Nanobody mutations against a bacterial DUF3786 protein

The target was a bacterial DUF3786 domain-containing protein, possibly a single domain of it. The binding site lay mostly on helices, with a few loop residues, and mixed hydrophobic side chains with charged and polar ones.

Target sequence: MSMQQAPVFEETYQRYLVKLREIDIFARAELLGVGREEGILRVPLYGRQYHVSYDGITDPTGAEATPAVRVVLCRYLLTCPDELPPLSERLVTYREFKDAGPLVSYFTANTNKIIETTFAGQIPLLLQRAERLGGVRLDSTTHDLSLQFAALPRIPVLLNFNDRDDLFAASASVLYRASAEVFLDMESLAITGTLLAGRLIRP

The starting binder was a 114-residue nanobody (VHH): QVQLQESGGGLVQAGGSLRLSCAASGSTEVIDIWGWYRQAPGKQREFVAISALLIIDYAGSVKGRFTISRDNAKNTVYLQMNSLEPEDTAVYYCNVYQDFRPYWGQGTQVTVSA

Modelled complex:
């Protein structure tokens, strides 16, 4: 992901903060599954607790969150539905979302392919990295490794990984609940995928 | 009802450059995603470049040669096309998404001669 347009991103982020100040973000805490303190929401993203206020978003060290995190968290707060959608067992790939089309190639290249190439032959490492992000191993009879993450409290992410063998290269599949589009737009959903891959591969 | 107007197409020799523009009108909200697509004769429309809020991406065949940029104040997206090749000959379409709806321009012809 390129961040070479920093002044444009800052202008966009400030507009998001303006929109956030027009609503009561603290009233949305319970529905979105986030913690609240006086003046601050505590929002977990892949196991890291970010502090969100009307003045900005900071990471656990107190530093300003990265642009990717700021966009995702702003969208999560701005696109809050009136009520929780029914929990569905239906899982979908990113491609299957109605409006994902323009970003499908980006998602595949920067999420699925990154995980496949980095962790081929490296299942123990993938599991170690996943646990660092709050990922938990699921039982599976069809995948070499199945992992569930909470990108956000209402956005679980499932990673199914099959290691390489004599016939096939490694494959990674990243799945969302179909209801994820209620909480995030397609760019923010794509960013949750690239954040997963980027944080998994970091030593 | 977003309306798109492309401009800047034309005839250019191989190795040359063109800059396409696409202006949007009829929207009171910020456009979420801007894109460029192209269609060569007898082929399906293919992705060229996308500019969302944070994500900028390109088709592999144009990466390094084409640059997408946007000016939100003017509701305009640009495609700077450098090192043009005859294989870049196509009608280039501007595309936007707003409120999960796609809108398409009418296209501008780019012809690259050998």
């Amino acid at each position: 992901m390129s961040m070479q347009q920093a002044p444009v991103f800052e202008e966009t982020y400030q507009r998001y903060l303006v929109k956030l100040r027009e609503i009561d973000i603290f009233a949305r805490a319970e529905l979105l599954g986030v913690g609240r303190e006086e003046g601050i929401l505590r929002v977990p993203l892949y196991g890291r607790q970010y502090h969100v206020s009307y003045d900005g978003i900071t990471d656990p060290t107190g530093a300003e969150a990265t642009p990717a995190v700021r966009v995702v968290l702003c969208r999560y707060l701005l696109t809050c539905p009136d009520e929780l959608p029914p929990l569905s067992e239906r899982l979908v790939t990113y491609r299957e979302f109605k409006d994902a089309g323009p970003l499908v190639s980006y998602f595949t290249a920067n999420t699925n392919k990154i995980i496949e190439t980095t962790f081929a032959g490296q299942i123990p490492l993938l599991l170690q990295r996943a646990e660092r992000l709050g990922g938990v191993r699921l039982d599976s009879t069809t995948h070499d490794l199945s992992l569930q993450f909470a990108a956000l409290p209402r956005i679980p992410v499932l990673l199914n990984f099959n290691d390489r063998d004599d016939l096939f290269a490694a494959s990674a599949s990243v799945l969302y609940r179909a209801s994820a589009e209620v909480f995030l737009d397609m760019e923010s959903l794509a960013i949750t995928g690239t954040l997963l891959a980027g944080r998994l591969i970091r030593p | 009802q977003v309306q798109l107007q492309e401009s800047g197409g034309g005839l250019v020799q191989a190795g040359g450059s063109l800059r396409l523009s696409c202006a949007a009108s009829g929207s009171t909200e910020v456009i979420d995603i801007w894109g460029w697509y192209r269609q060569a004769p007898g082929k399906q429309r293919e992705f060229v470049a996308i500019s969302a809020l944070l994500i900028i991406d390109y088709a592999g065949s144009v990466k390094g040669r084409f640059t997408i940029s946007r000016d939100n104040a003017k509701n305009t997206v640009y495609l700077q096309m450098n090192s043009l090749e005859p294989e870049d000959t196509a009608v280039y379409y501007c595309n936007v998404y707003q409120d999960f709806r796609p809108y398409w321009g009418q296209g501008t012809q780019v012809t690259v001669s050998a």

Numbering runs sequentially along each chain and follows no antibody scheme. All structures and changes in binding were computed, not measured. Each round mutated the best design so far, called the baseline.

At the start, CDR2 supplied most of the interface. The backbone of binder Leu53, Leu54 and Ile55 hydrogen-bonded to target Glu187, while their side chains rested against largely hydrophobic surface nearby. In CDR3, Tyr97 and Phe100 touched target Pro102 and Asp99, respectively.

The Leu53→Asn + Leu54→Lys variant of round 1, modelled with the target, was seemingly a weaker binder. Leu53 had touched target Thr12 and Tyr16, and Leu54 had sat among target Phe9, Pro67, Val71 and Ile191. The variant could not be placed reliably. Polar or charged side chains probably suited this greasy patch poorly, though neither mutation was tested alone.

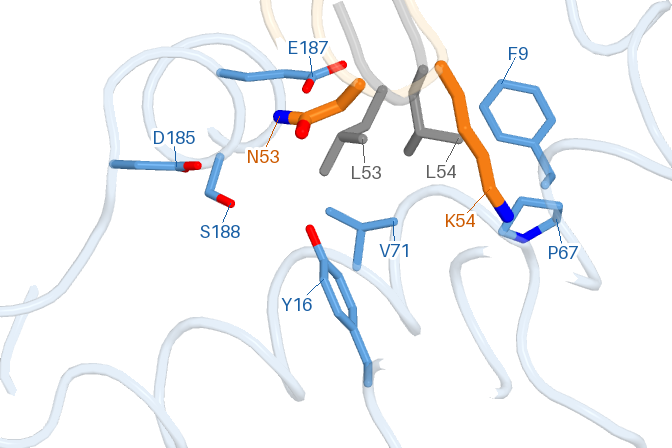
Leu53→Asn + Leu54→Lys laid onto the baseline pose, with old side chains gray, new ones orange, and target residues including Phe9, Tyr16 and Val71 blue. Here and below, any dashes link polar atoms that lie close in one sampled model; the description keeps to bonds found in a majority of the models.

With Asp57→Leu made in round 2, predicted binding was comparable, and the baseline stayed. Both side chains at this CDR2 position leaned on target Tyr106. Elsewhere, binder Glu29 gained a salt bridge to target Lys19, but binder Asp32 approached the like-charged target Asp185. Extra hydrophobicity at position 57 apparently offered no net benefit.

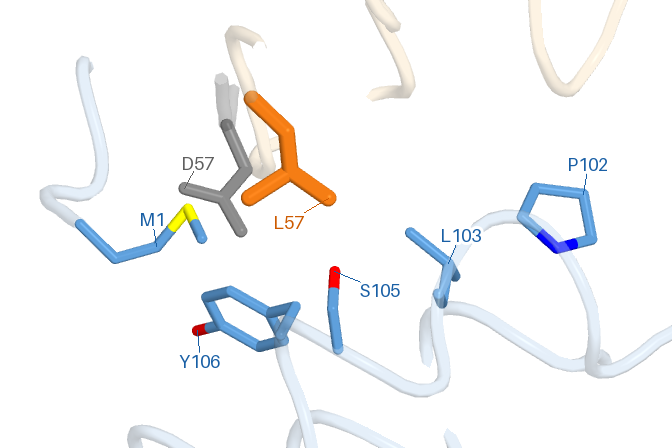
Asp57→Leu beside target Pro102, Ser105 and Tyr106.

Carrying Ile55→Val in round 3, the nanobody was predicted to bind worse than the baseline. Ile55 had lain against target Leu103, Tyr106 and Glu187, and the variant had no dependable pose. Valine keeps the branching but is one carbon shorter, so it may have underfilled this space.

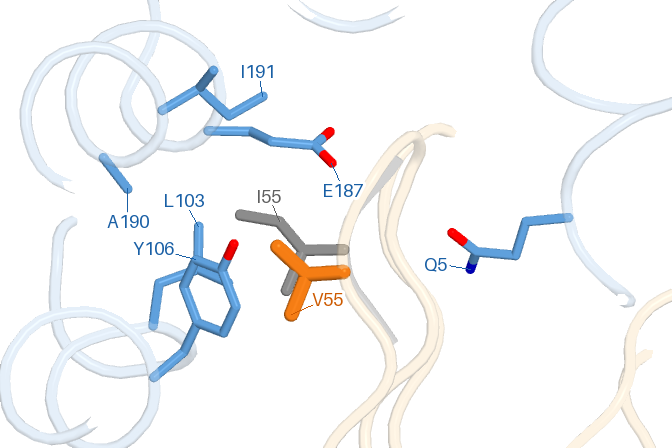
Ile55→Val among target Leu103, Tyr106 and Glu187.

In round 4, Leu54→Tyr + Ile55→Leu appeared to compromise computed binding. No trustworthy complex emerged. Tyrosine may have been too bulky for the space Leu54 occupied by target Phe9 and Val71, or leucine the wrong shape to replace Ile55 against target Tyr106.

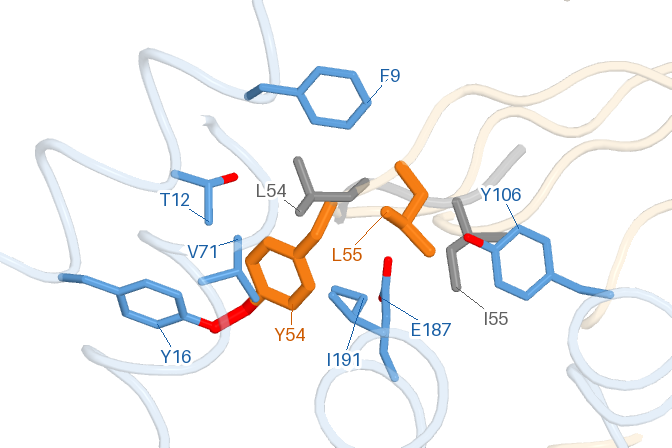
Leu54→Tyr + Ile55→Leu with target Phe9, Val71, Tyr106 and Ile191.

Predicted affinity for Ile55→Leu + Tyr97→Pro, in round 5, was reduced, and the binder's placement was uncertain. Besides reshaping the side chain facing target Leu103 and Tyr106, the pair removed the ring that had touched target Pro102. Proline might also have distorted CDR3, so the cause remained open.

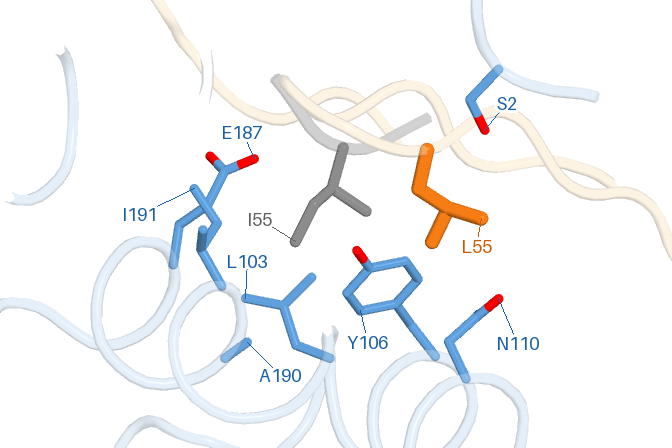
Ile55→Leu near target Leu103, Tyr106 and Ala190.

The Ala52→Gln + Ile56→His variant of round 6 was modelled as a weaker binder, leaving the starting design as the baseline. In CDR2, Ala52 had sat against target Glu187 and Ile56 against target Gln5. The new contacts could not be established, but a longer residue at position 52 could have crowded the backbone hydrogen bonds to Glu187.

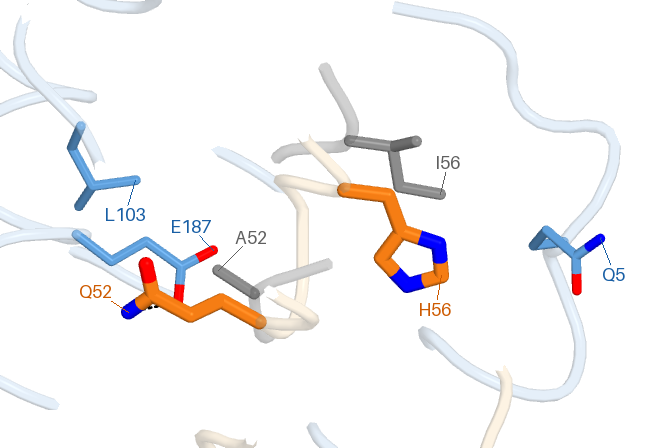
Ala52→Gln + Ile56→His with target Gln5, Leu103 and Glu187.

When Glu29→Ser + Asp32→Glu was made in round 7, binding was predicted to be better, and the pair entered the baseline. Neither CDR1 position had held a steady contact before. Now Ser29 touched target Arg15, while Glu32 formed a salt bridge with it and rested on target Thr12. Glutamate's longer reach plausibly helped, although its share was not isolated. Binder Ala52 also gained a backbone hydrogen bond to target Gln5, and target Pro102 met framework Phe47 while losing binder Tyr97.

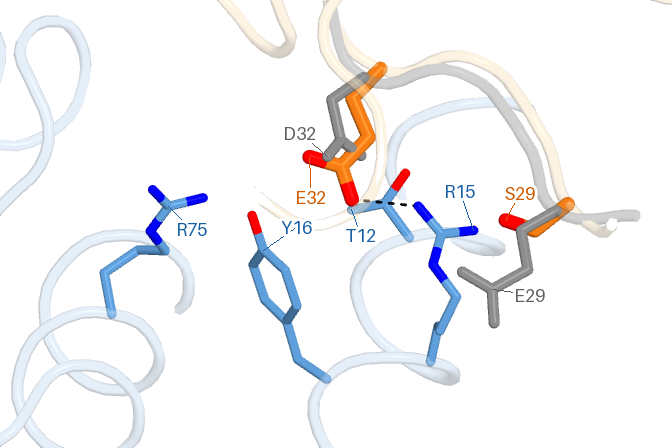
Glu29→Ser + Asp32→Glu near target Thr12 and Arg15, with the old binder laid onto the new pose.

With Ile31→Leu + Ile55→Val in round 8, the nanobody was expected to bind far worse than the new baseline. It found no reliable position on the target. Ile31 in CDR1 had only grazed target Val8, whereas Ile55 was well packed. Given round 3, valine was the likelier cause.

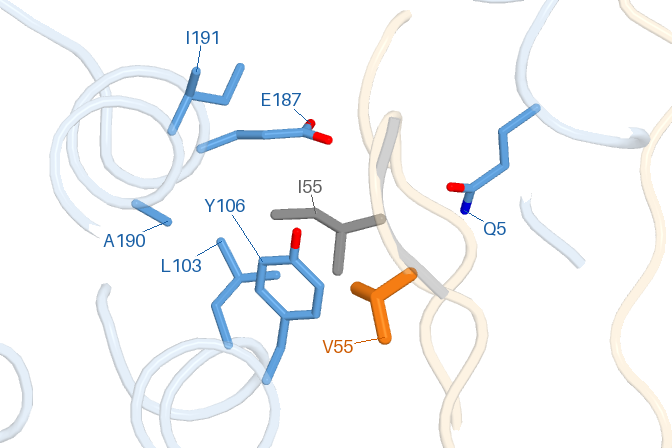
Ile55→Val with target Leu103, Tyr106 and Ile191.

In round 9, Val30→Tyr + Ile56→Ser appeared to weaken predicted binding. Val30 in CDR1 had touched target Glu11, while tyrosine lay against target Thr12 and Arg15 and hydrogen-bonded to Thr12. Ser56 kept little of isoleucine's contact with target Gln5, and binder Ala52 lost its hydrogen bond there. Such losses may have outweighed the gains, which included a salt bridge from binder Glu32 to target Arg75.

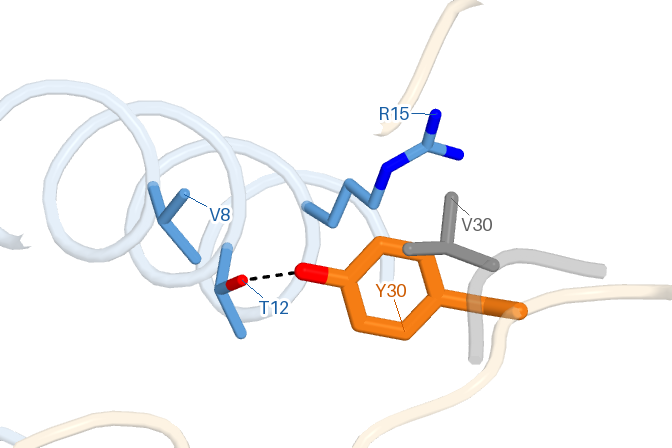
Val30→Tyr by target Val8, Thr12 and Arg15, with the old binder laid onto the new pose.

Computed affinity for Ile31→Leu + Ile55→Lys, in round 10, was severely compromised. No credible pose was obtained. Lysine would have put a charge where isoleucine met target Leu103 and Tyr106, and nearby target Glu187 presumably could not repay the cost of burying it. A contribution from Leu31 could not be excluded.

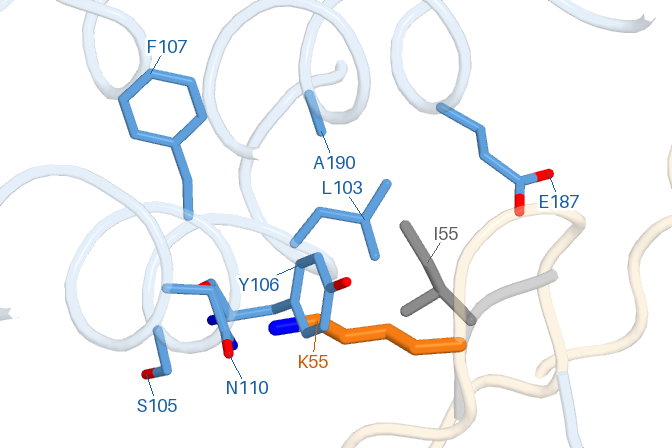
Ile55→Lys laid onto the baseline pose, near target Leu103, Tyr106 and Glu187.

The Ala52→Ile + Phe100→Trp variant of round 11 was, as modelled, a far weaker binder. Ala52 had contacted target Gln5 and Glu187, and Phe100 by then lay against target Arg75 and Thr79. Either enlargement could have caused crowding, but there was no dependable structure to tell which.

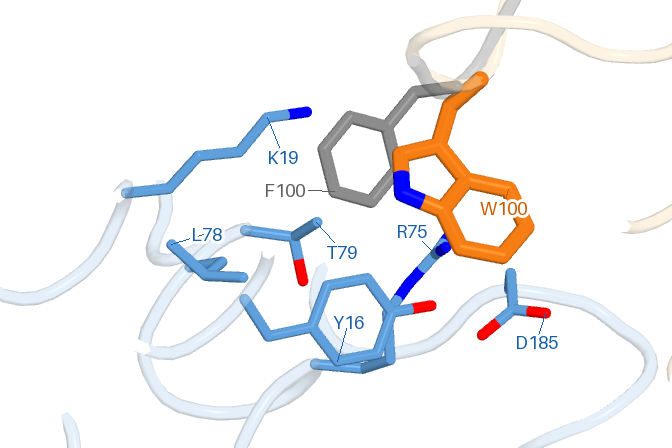
Phe100→Trp laid onto the baseline pose, near target Tyr16, Arg75 and Thr79.

With Leu53→Tyr made in round 12, predicted binding was far poorer. In the baseline, Leu53 nestled among target Val8, Phe9, Thr12 and Val71. The variant's pose was unresolved, and a rigid ring with a polar tip was probably too large for that recess.

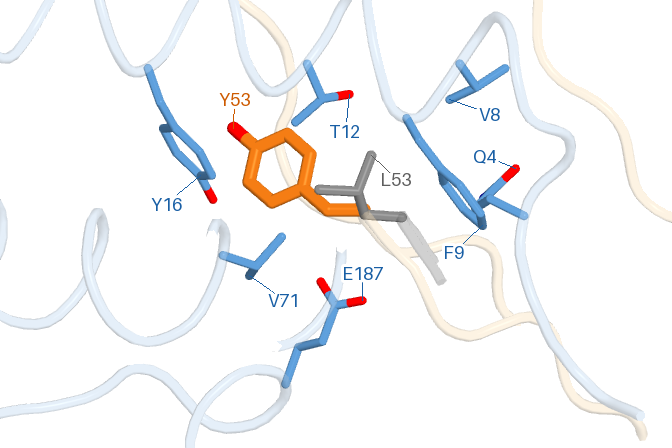
Leu53→Tyr among target Val8, Phe9, Thr12 and Val71.

Carrying Leu53→Ile in round 13, the nanobody was predicted to bind better than the baseline, and replaced it. Isoleucine gave up target Val8 and Val71 but kept Phe9 and Thr12, and its backbone now hydrogen-bonded to target Gln5 as well as Glu187. Binder Ile56 and the backbone of binder Ile68 also engaged target Gln4. Branching closer to the backbone may have seated CDR2 more favorably without adding bulk.

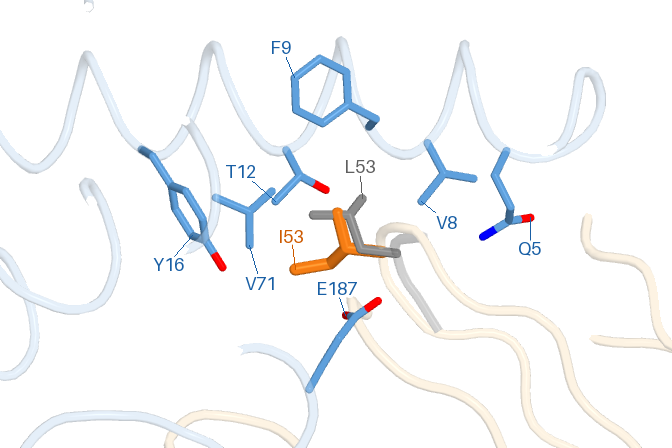
Leu53→Ile with target Gln5, Phe9, Thr12 and Glu187.

In round 14, Asp57→Asn + Gln98→His appeared to boost computed binding greatly, and both mutations were kept. Asn57 retained the contact with target Tyr106 and added hydrogen bonds to target Ser105 and the backbone of target Pro102. Unlike charged aspartate, an amide can donate to a backbone carbonyl. In CDR3, Gln98 had made no lasting contact, and His98 only brushed target Arg15. The contacts pointed to Asn57 without isolating it, and the neutral result for leucine in round 2 suggested that removing the charge was not enough.

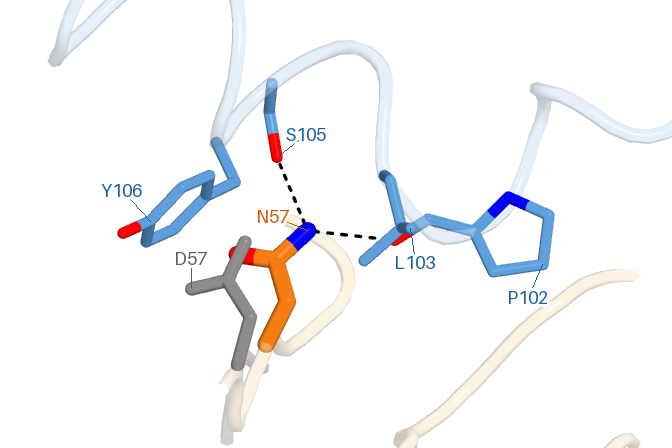
Asp57→Asn beside target Pro102, Leu103, Ser105 and Tyr106.

Predicted affinity for Trp34→Met + Tyr97→Lys, in round 15, was improved, and the pair was adopted. Position 34 in CDR1 made no steady contact before or after, and Lys97 lost tyrosine's faint touch on target Asp99. These contacts did not explain the gain. The effect may have been indirect, as binder Glu32 settled against target Thr12 and binder Ile53 against target Val71.

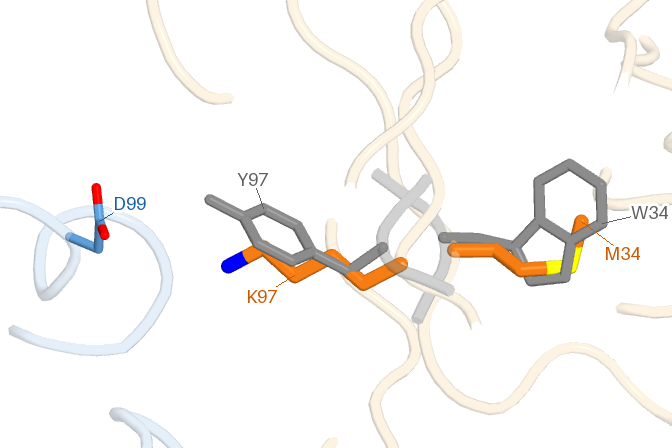
Trp34→Met + Tyr97→Lys, shown with target Asp99.

The best design carried Glu29→Ser + Asp32→Glu + Trp34→Met + Leu53→Ile + Asp57→Asn + Tyr97→Lys + Gln98→His. It was predicted to bind far better than the start, with a confidently modelled interface.

Final sequence: QVQLQESGGGLVQAGGSLRLSCAASGSTSVIEIMGWYRQAPGKQREFVAISAILIINYAGSVKGRFTISRDNAKNTVYLQMNSLEPEDTAVYYCNVKHDFRPYWGQGTQVTVSA

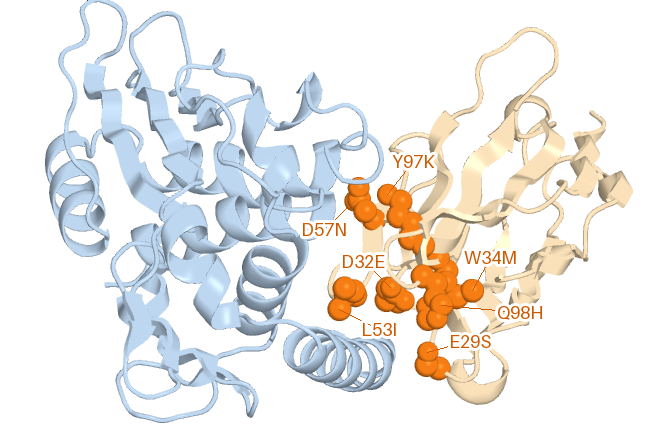
The whole final complex, with the target pale blue, the binder pale orange, and side chains that differ from the start as orange spheres.

Overall, the predictions favored a binder anchored by CDR2, with the backbone of positions 53 to 55 hydrogen-bonded to target Glu187 and that of 52 and 53 to target Gln5. The preferred side chains there were aliphatic and closely sized: a small Ala52, Ile53 against target Phe9, Thr12 and Tyr16, Leu54 against target Pro67 and Val71, Ile55 against target Leu103 and Tyr106, and Ile56 against target Gln5.

Around that core, they favored matched polar groups, with an amide at binder position 57 for target Pro102 and Ser105, and an acidic Glu32 for target Arg15. In the final model, binder Asp99 also paired with target Arg15 and Lys19, and binder Phe100 lay against target Tyr16, Arg75 and Leu78. The clearest things to avoid were tyrosine at binder position 53 and valine at 55. Paired mutations further argued against polar, charged or bulkier replacements across positions 52 to 56.